# Designing a minibinder for an alphaproteobacterial transcriptional regulator

The target is a transcriptional regulator from Alphaproteobacteria.

Target sequence: MLSGIQIKMARSALDWSLKDLADACGLSEKTIRRLESERMIQSTTVKTLTLVKSTLEAAGIEFLGTPDDRPGIRIGRPSSKCE

Starting binder: SIYQRRAVRFLRRLARNTWGDNARLFLFASESPKRLLAVIVYVEGGVEKRAIVVRMRVEDGREVFFARYISISTFERLKRRYGEPEEVDIYAED

Backbone model:
Amino acid sequence: MLSGIQIKMARSALDWSLKDLADACGLSEKTIRRLESERMIQSTTVKTLTLVKSTLEAAGIEFLGTPDDRPGIRIGRPSSKCE
Amino acid sequence: SIYQRRAVRFLRRLARNTWGDNARLFLFASESPKRLLAVIVYVEGGVEKRAIVVRMRVEDGREVFFARYISISTFERLKRRYGEPEEVDIYAED
């Protein structure tokens, strides 16, 4: 399961707009906005959350924790260049 | 540190991309170059202030961010515990 704050963080790490994430998931911007807004979990299906999570993971985001236990992200590095 | 600078860039984007002009970003002082504590205060519904706390640490040379929603009273308690934070302009260039 994924929380709205984790989605906000992931999208910002990728520098994606709401439209970018919506297009990548095949969902509306309104749906993405609802998923990101506040701590709302009751109006979203597991299927929708799984789709968004998978989309963001494919783009290089690693999700940490759970909505109830230290939700977080690790930012991926697609380049092999030395840091 | 490089980790803290990158974390601030990410936090500015998070605030701008999510709440725009309705968000203010605050950074607490950190003696550790691999940790950062921040709070974003935002307005929801035009009038209600809310906040999230974001903690950064470094794992395997990469920044990891953890976040949770907090009340404004929790933010005030953080100020008493850790000192007054510095407000960062979310639109400034790094």

All structures and binding outcomes here are computed predictions, not measurements.

## p.Phe10Tyr/p.Arg13Lys/p.Leu14Ala

Problem: Do the predictions give reason to regret ordering this helix 1 mutant?

Solution: Yes, predicted binding is far worse, so the starting design remains the template. There, Phe10 rests on target Met9, Ser12, Ala13 and Ile73, Arg13 on target Asp15, and Leu14 on target Lys8, Met9 and Ser12. The mutant finds no reliable placement. Added polarity and lost bulk may disrupt this patch, but no single change can be blamed.

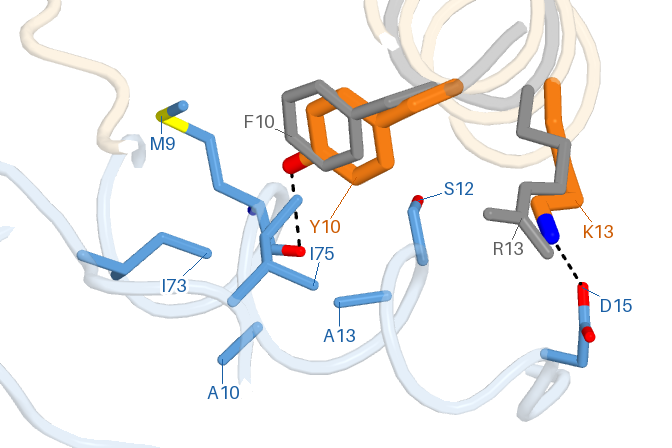
Changes p.Phe10Tyr/p.Arg13Lys near target Met9, Ser12, Asp15 and Ile73, with old side chains gray, new ones orange and target residues blue. Here and below, any dashes link polar atoms that lie close in one sampled model; the text follows the consensus of the predictions, so the two can differ.

## p.Arg62Leu

Problem: Is predicted binding lost with this strand 4 change?

Solution: No, it rises sharply, and the mutant becomes the template. Arg62 lies against target Arg74, positive beside positive, whereas Leu62 contacts target Ile75 and forms a backbone hydrogen bond with it. The binder also shifts: its Asn17 bonds to target Ser12, and its Glu63 replaces Glu59 as the salt-bridge partner of target Arg74. The gain may owe as much to this repositioning as to relief of repulsion.

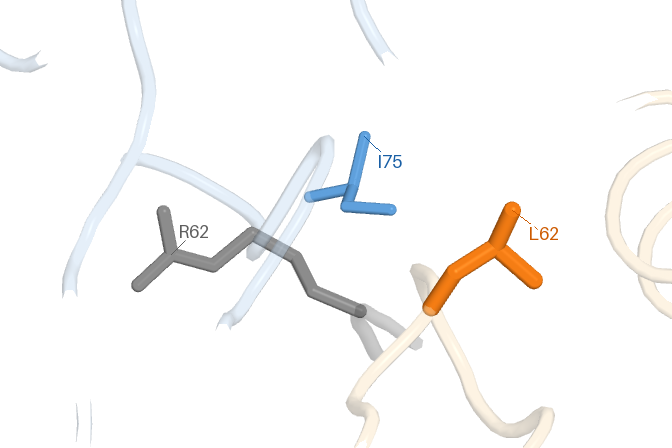
Change p.Arg62Leu beside target Ile75, with the old binder superimposed on the new pose.

## p.Leu14Met

Problem: Relative to the template, is this helix 1 mutant predicted to bind more tightly or more loosely?

Solution: More loosely, so it is dropped. Met14 keeps target Met9 and reaches Ile5, but gives up Leu14's contacts with target Lys8 and Ser12. Binder Phe10 also loses target Ile73. Branched leucine seems to fit this helical surface better than flexible methionine.

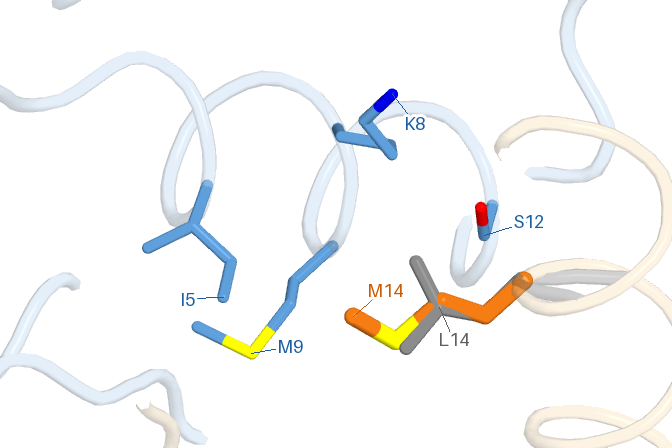
Change p.Leu14Met among target Ile5, Lys8, Met9 and Ser12.

## p.Val39Ala/p.Arg55Glu/p.Arg68Glu

Problem: Is predicted binding preserved, improved or reduced following these changes in strands 2, 3 and 4?

Solution: Improved, and all three enter the template. Glu55 forms a salt bridge with target Arg70, where Arg55 has no stable partner. Position 39 stays off the target, and position 68 loses a glancing contact with target Ile5. Binder Glu59 pairs with target Arg74 again, and Leu62 moves onto that arginine. A less positive sheet plausibly suits these arginines, though the changes are not tested separately.

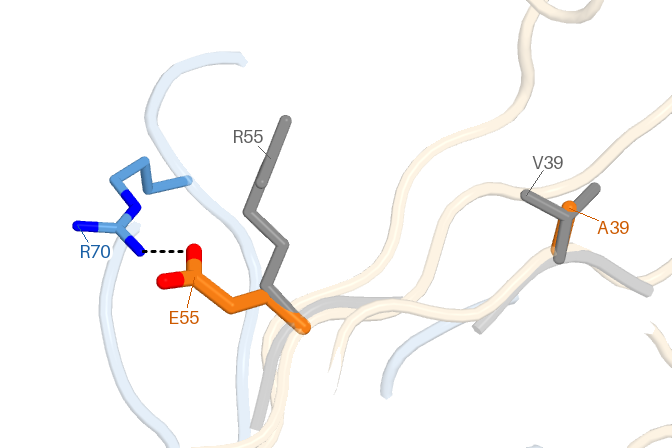
Changes p.Val39Ala/p.Arg55Glu, shown with target Arg70.

## p.Glu63Leu

Problem: Would this strand 4 mutant be a regrettable order, going by predicted binding?

Solution: No, it improves on the template and replaces it. Both residues make the same backbone hydrogen bond with target Ile75, and binder Val64 loses contact with target Leu64. These contacts do not explain the gain. Leucine may simply favor the strand conformation more than glutamate does.

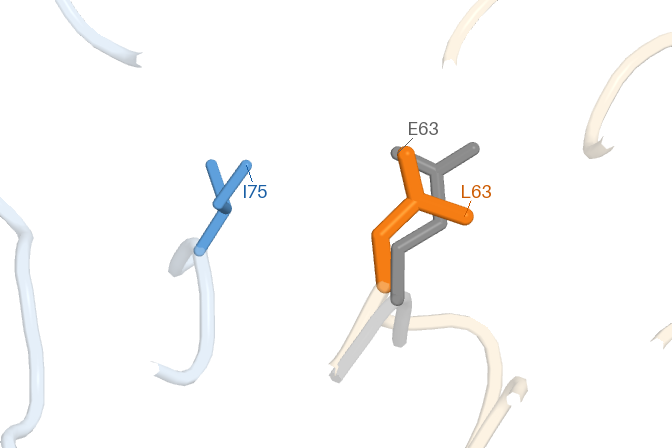
Change p.Glu63Leu next to target Ile75.

## p.Leu62Asp/p.Phe65Leu/p.Tyr69Phe

Problem: Is binding lost in the model with these strand 4 changes?

Solution: Yes, it declines, and the template stands. Asp62 gains a salt bridge with target Arg74 but lacks Leu62's contact with target Arg77. Leu65 keeps Phe65's contacts with target Ile73 and Ile75, while Phe69 holds target Glu38 but loses Ile5. Reduced nonpolar packing may outweigh the new charge pair.

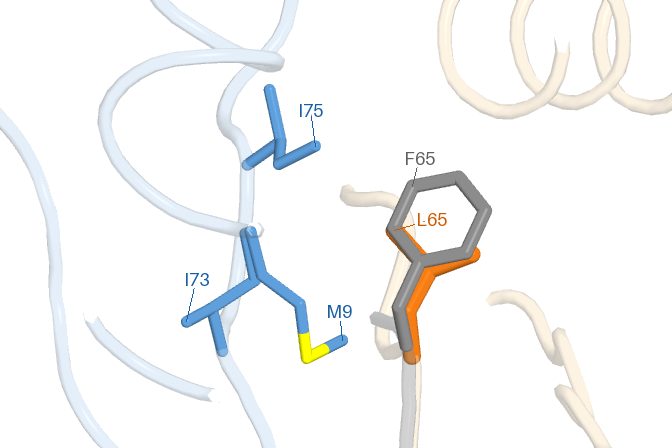
Change p.Phe65Leu near target Met9, Ile73 and Ile75.

## p.Phe66Ile

Problem: Is this strand 4 mutant expected to be a tighter or a looser binder than the template?

Solution: Neither; predicted affinity is similar, and Phe66 stays. Its ring covers target Leu64, Arg70 and Gly72, while Ile66 reaches only Arg70. Binder Val64 picks up target Leu64, which may compensate for the smaller side chain.

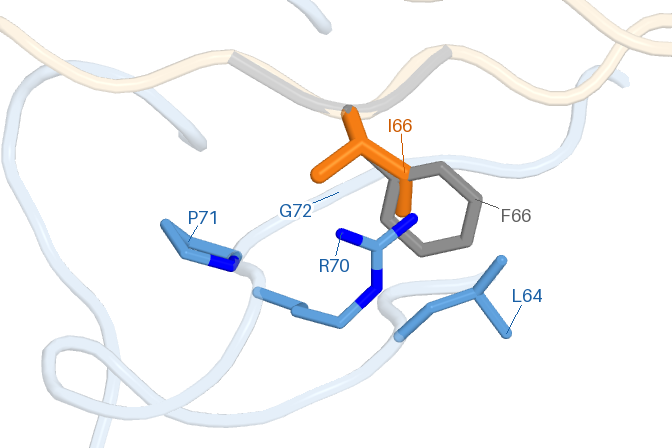
Change p.Phe66Ile with target Leu64, Arg70, Pro71 and Gly72.

## p.Arg13Lys/p.Glu59Tyr/p.Tyr69His

Problem: Do these changes in helix 1 and strands 3 and 4 preserve, improve or reduce modelled binding?

Solution: They greatly reduce it and are discarded. Lys13 gains a salt bridge with target Asp15 but loses Arg13's hydrogen bond to the backbone of target Ser12. Tyr59 cannot replace Glu59's salt bridge with target Arg74, and His69 loses Tyr69's contact with target Ile5. Any of these losses could contribute.

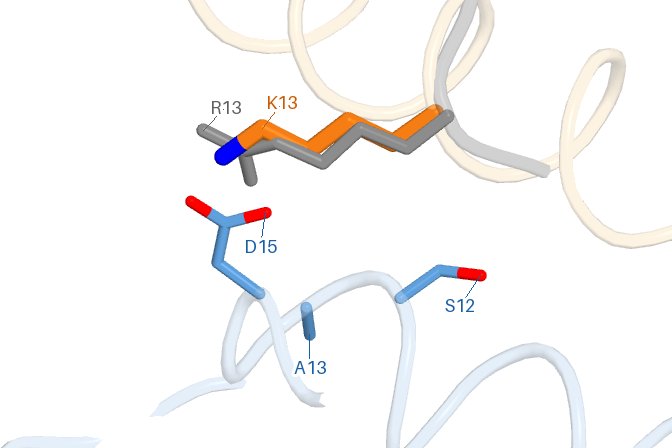
Change p.Arg13Lys beside target Ser12, Ala13 and Asp15.

## p.Leu14Trp/p.Glu55Trp/p.Phe66Glu

Problem: On predicted binding, is this mutant of helix 1 and strands 3 and 4 an order to regret?

Solution: Probably; it fares far worse, and the template is kept. Trp14 adds target Ile5 to leucine's contacts, but binder Thr18 leaves target Lys8. Trp55 forfeits the salt bridge with target Arg70, and Glu66 only grazes the strand edge that Phe66 covers. Losing both a charge pair and a nonpolar cover is a plausible cause, though Trp14 may share the blame.

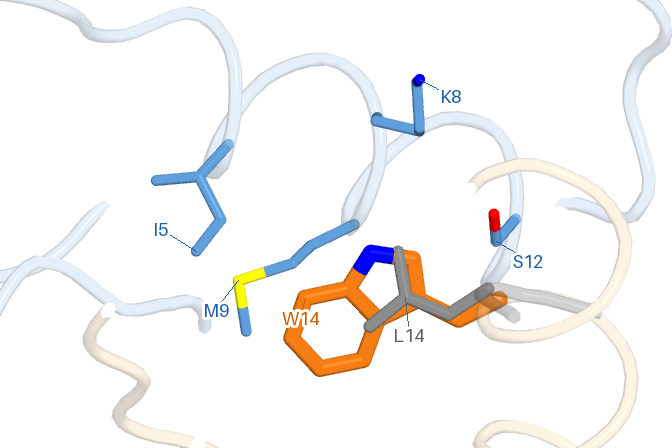
Change p.Leu14Trp against target Ile5, Lys8, Met9 and Ser12.

## p.Leu62Val/p.Val64Glu/p.Phe65Tyr

Problem: Do these strand 4 changes cost any predicted binding?

Solution: No, it is roughly preserved, and the template stays. Val62 keeps target Arg74 but loses Gly76 and Arg77, while Tyr65 retains phenylalanine's contacts. Glu64 reaches target Leu64 and forms a salt bridge with target Arg74 as binder Glu59 loses its own. One charge pair appears to substitute for another.

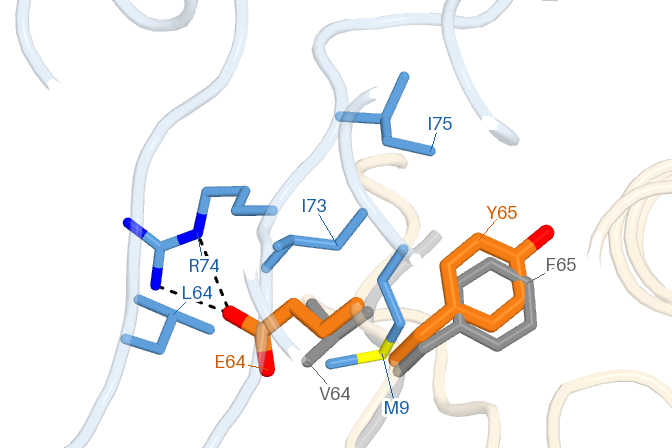
Changes p.Val64Glu/p.Phe65Tyr with target Leu64, Ile73, Arg74 and Ile75.

## p.Arg13Lys/p.Leu62Gly/p.Val64Ile

Problem: Is modelled binding tighter or looser with these changes in helix 1 and strand 4?

Solution: Looser, so none is kept. Lys13 again lacks the hydrogen bond to target Ser12. Gly62, having no side chain, leaves target Arg74 and merely brushes the loop beyond. Ile64 adds contact with target Leu64, apparently too little to compensate. Every Lys13 mutant so far fares worse, but always alongside other changes.

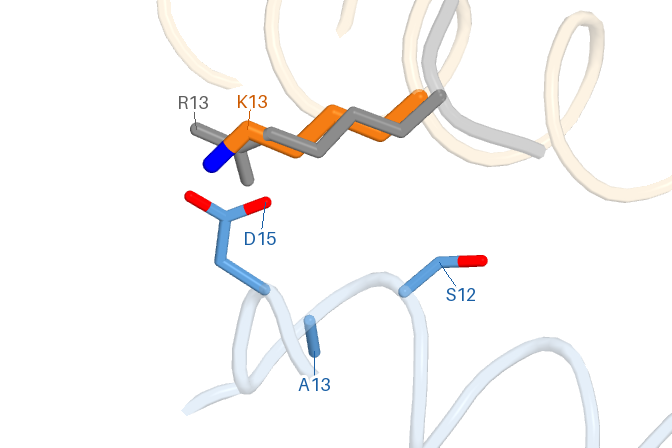
Change p.Arg13Lys near target Ser12, Ala13 and Asp15.

## p.Ala67Trp

Problem: Following this strand 4 change, is expected binding preserved, improved or reduced?

Solution: Greatly reduced, so Ala67 stays. Alanine sits against target Met9 and makes a backbone hydrogen bond with target Pro71. Tryptophan reaches target Ile5 but loses that bond, while binder Leu14, Thr18 and Tyr69 lose target Ser12, Lys8 and Glu38, respectively. The large ring probably wedges the surfaces apart.

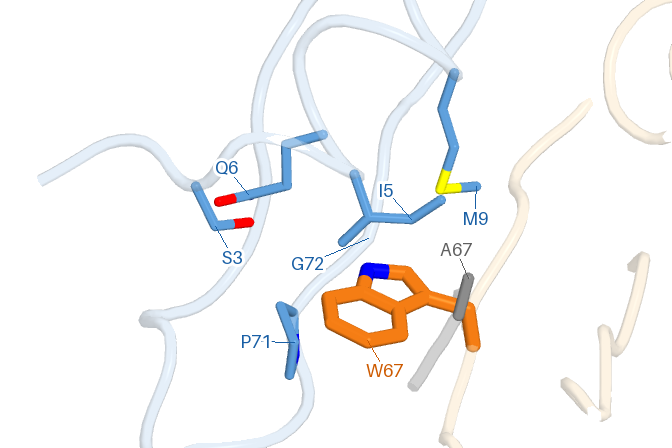
Change p.Ala67Trp among target Ile5, Met9, Pro71 and Gly72.

## p.Glu31Lys/p.Leu62Arg/p.Glu68Arg

Problem: Would the model make one regret ordering this loop and strand 4 mutant?

Solution: Not really; predicted binding is about the same, and the template stands. Loop position 31 stays off the target, and Arg68 just skims target Ile5. Arg62 again sits near target Arg74, but now forms a salt bridge with target Glu62, perhaps offsetting the repulsion. Leucine's earlier advantage therefore seems to depend on context.

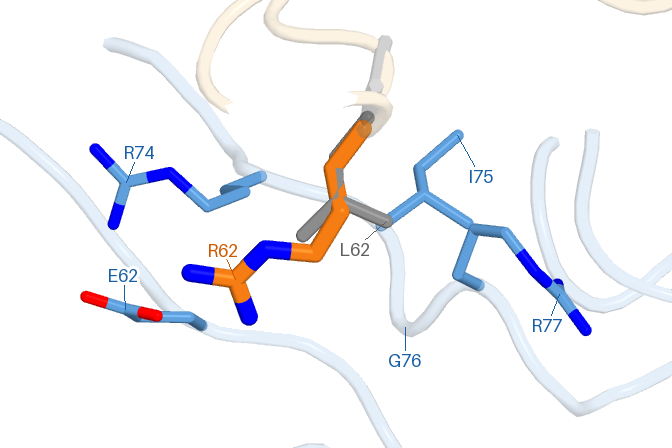
Change p.Leu62Arg with target Glu62, Arg74 and Arg77.

## p.Ala67Leu

Problem: Is computed binding lost with this strand 4 change?

Solution: Yes, it declines, and alanine is retained. Leu67 keeps target Met9 and the backbone bond to target Pro71, and adds target Ile5. However, binder Thr18 loses target Lys8, and Phe66 loses target Gly72. As with tryptophan, though less severely, extra bulk seems to disturb the surrounding fit.

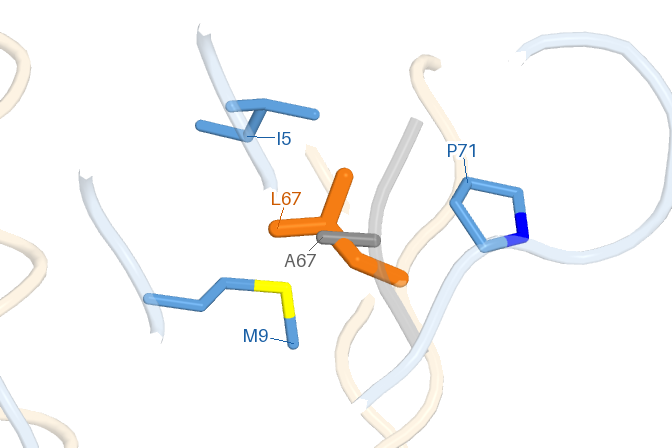
Change p.Ala67Leu beside target Ile5, Met9 and Pro71.

## p.Arg50Lys

Problem: Does this strand 3 change make a tighter or a looser predicted binder?

Solution: Neither; it roughly matches the template, which keeps Arg50. Both side chains form a salt bridge with target Glu38, suggesting that either positive group serves.

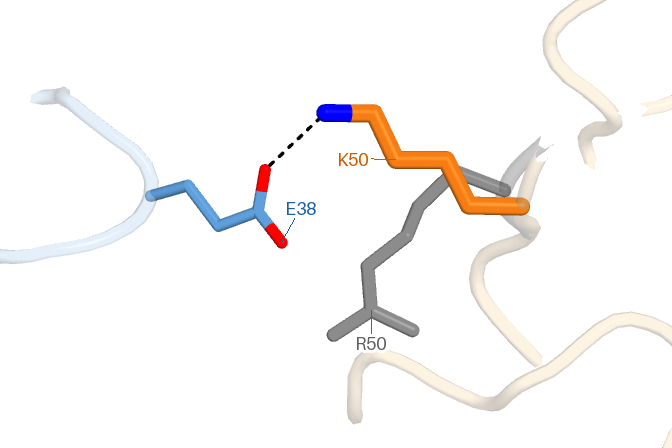
Change p.Arg50Lys opposite target Glu38.

## p.Val64Gln

Problem: Is predicted binding preserved, improved or reduced by this strand 4 change?

Solution: Preserved, and the template is unchanged. Gln64 keeps valine's contact with target Arg74 and also reaches target Leu64. The position seems to tolerate polar and nonpolar side chains alike.

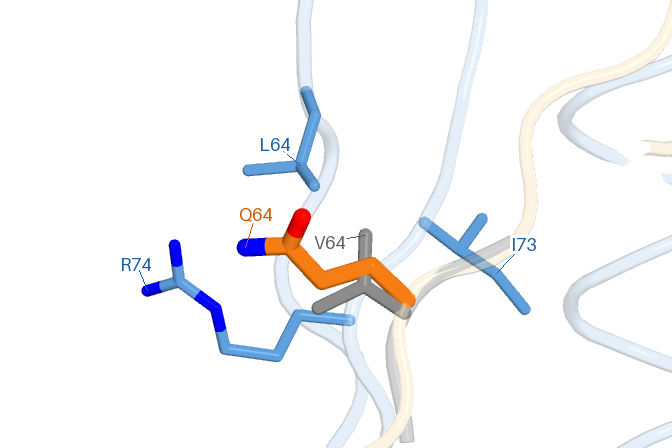
Change p.Val64Gln near target Leu64, Ile73 and Arg74.

## The final design

The best design carries p.Val39Ala/p.Arg55Glu/p.Arg62Leu/p.Glu63Leu/p.Arg68Glu. It is predicted to bind far better than the start, with a confidently modelled interface.

Final sequence: SIYQRRAVRFLRRLARNTWGDNARLFLFASESPKRLLAAIVYVEGGVEKRAIVVEMRVEDGLLVFFAEYISISTFERLKRRYGEPEEVDIYAED

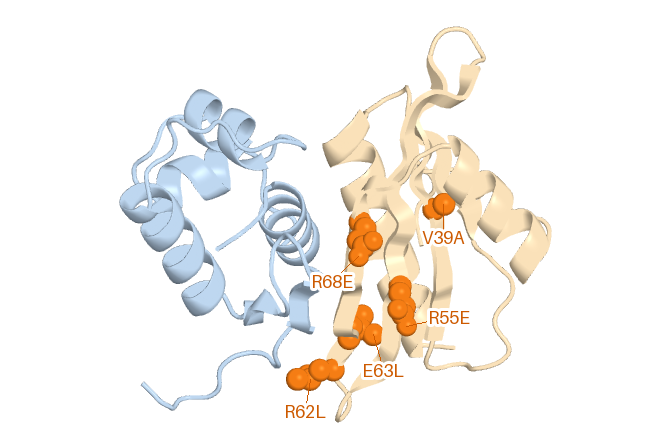
The final complex, with the target pale blue, the binder pale orange and side chains that differ from the start as orange spheres.

## What this target wants

The predictions favor a binder strand paired with the target's edge, through backbone bonds from binder positions 63, 65 and 67 to target Ile75, Ile73 and Pro71. Along it they favor leucine at 62 and 63, nonpolar bulk at 65 and 66, and small alanine at 67. Position 64 is permissive, and Tyr69 spans target Ile5 and Glu38.

Against the target's helix, the favored design keeps Phe10 and Leu14 for packing, Arg13 and Asn17 for hydrogen bonds to target Ser12, and Thr18 on target Lys8. Its charges complement the target's: glutamates at 55 and 59 face target Arg70 and Arg74, and arginine or lysine at 50 faces target Glu38.

The clearest things to avoid are bulk at 67 and methionine at 14. Grouped changes also suggest caution with lysine at 13, glycine or aspartate at 62, glutamate at 66, and removing salt bridges without replacing them. An added contact is no guarantee of better predicted binding, especially when it displaces existing ones.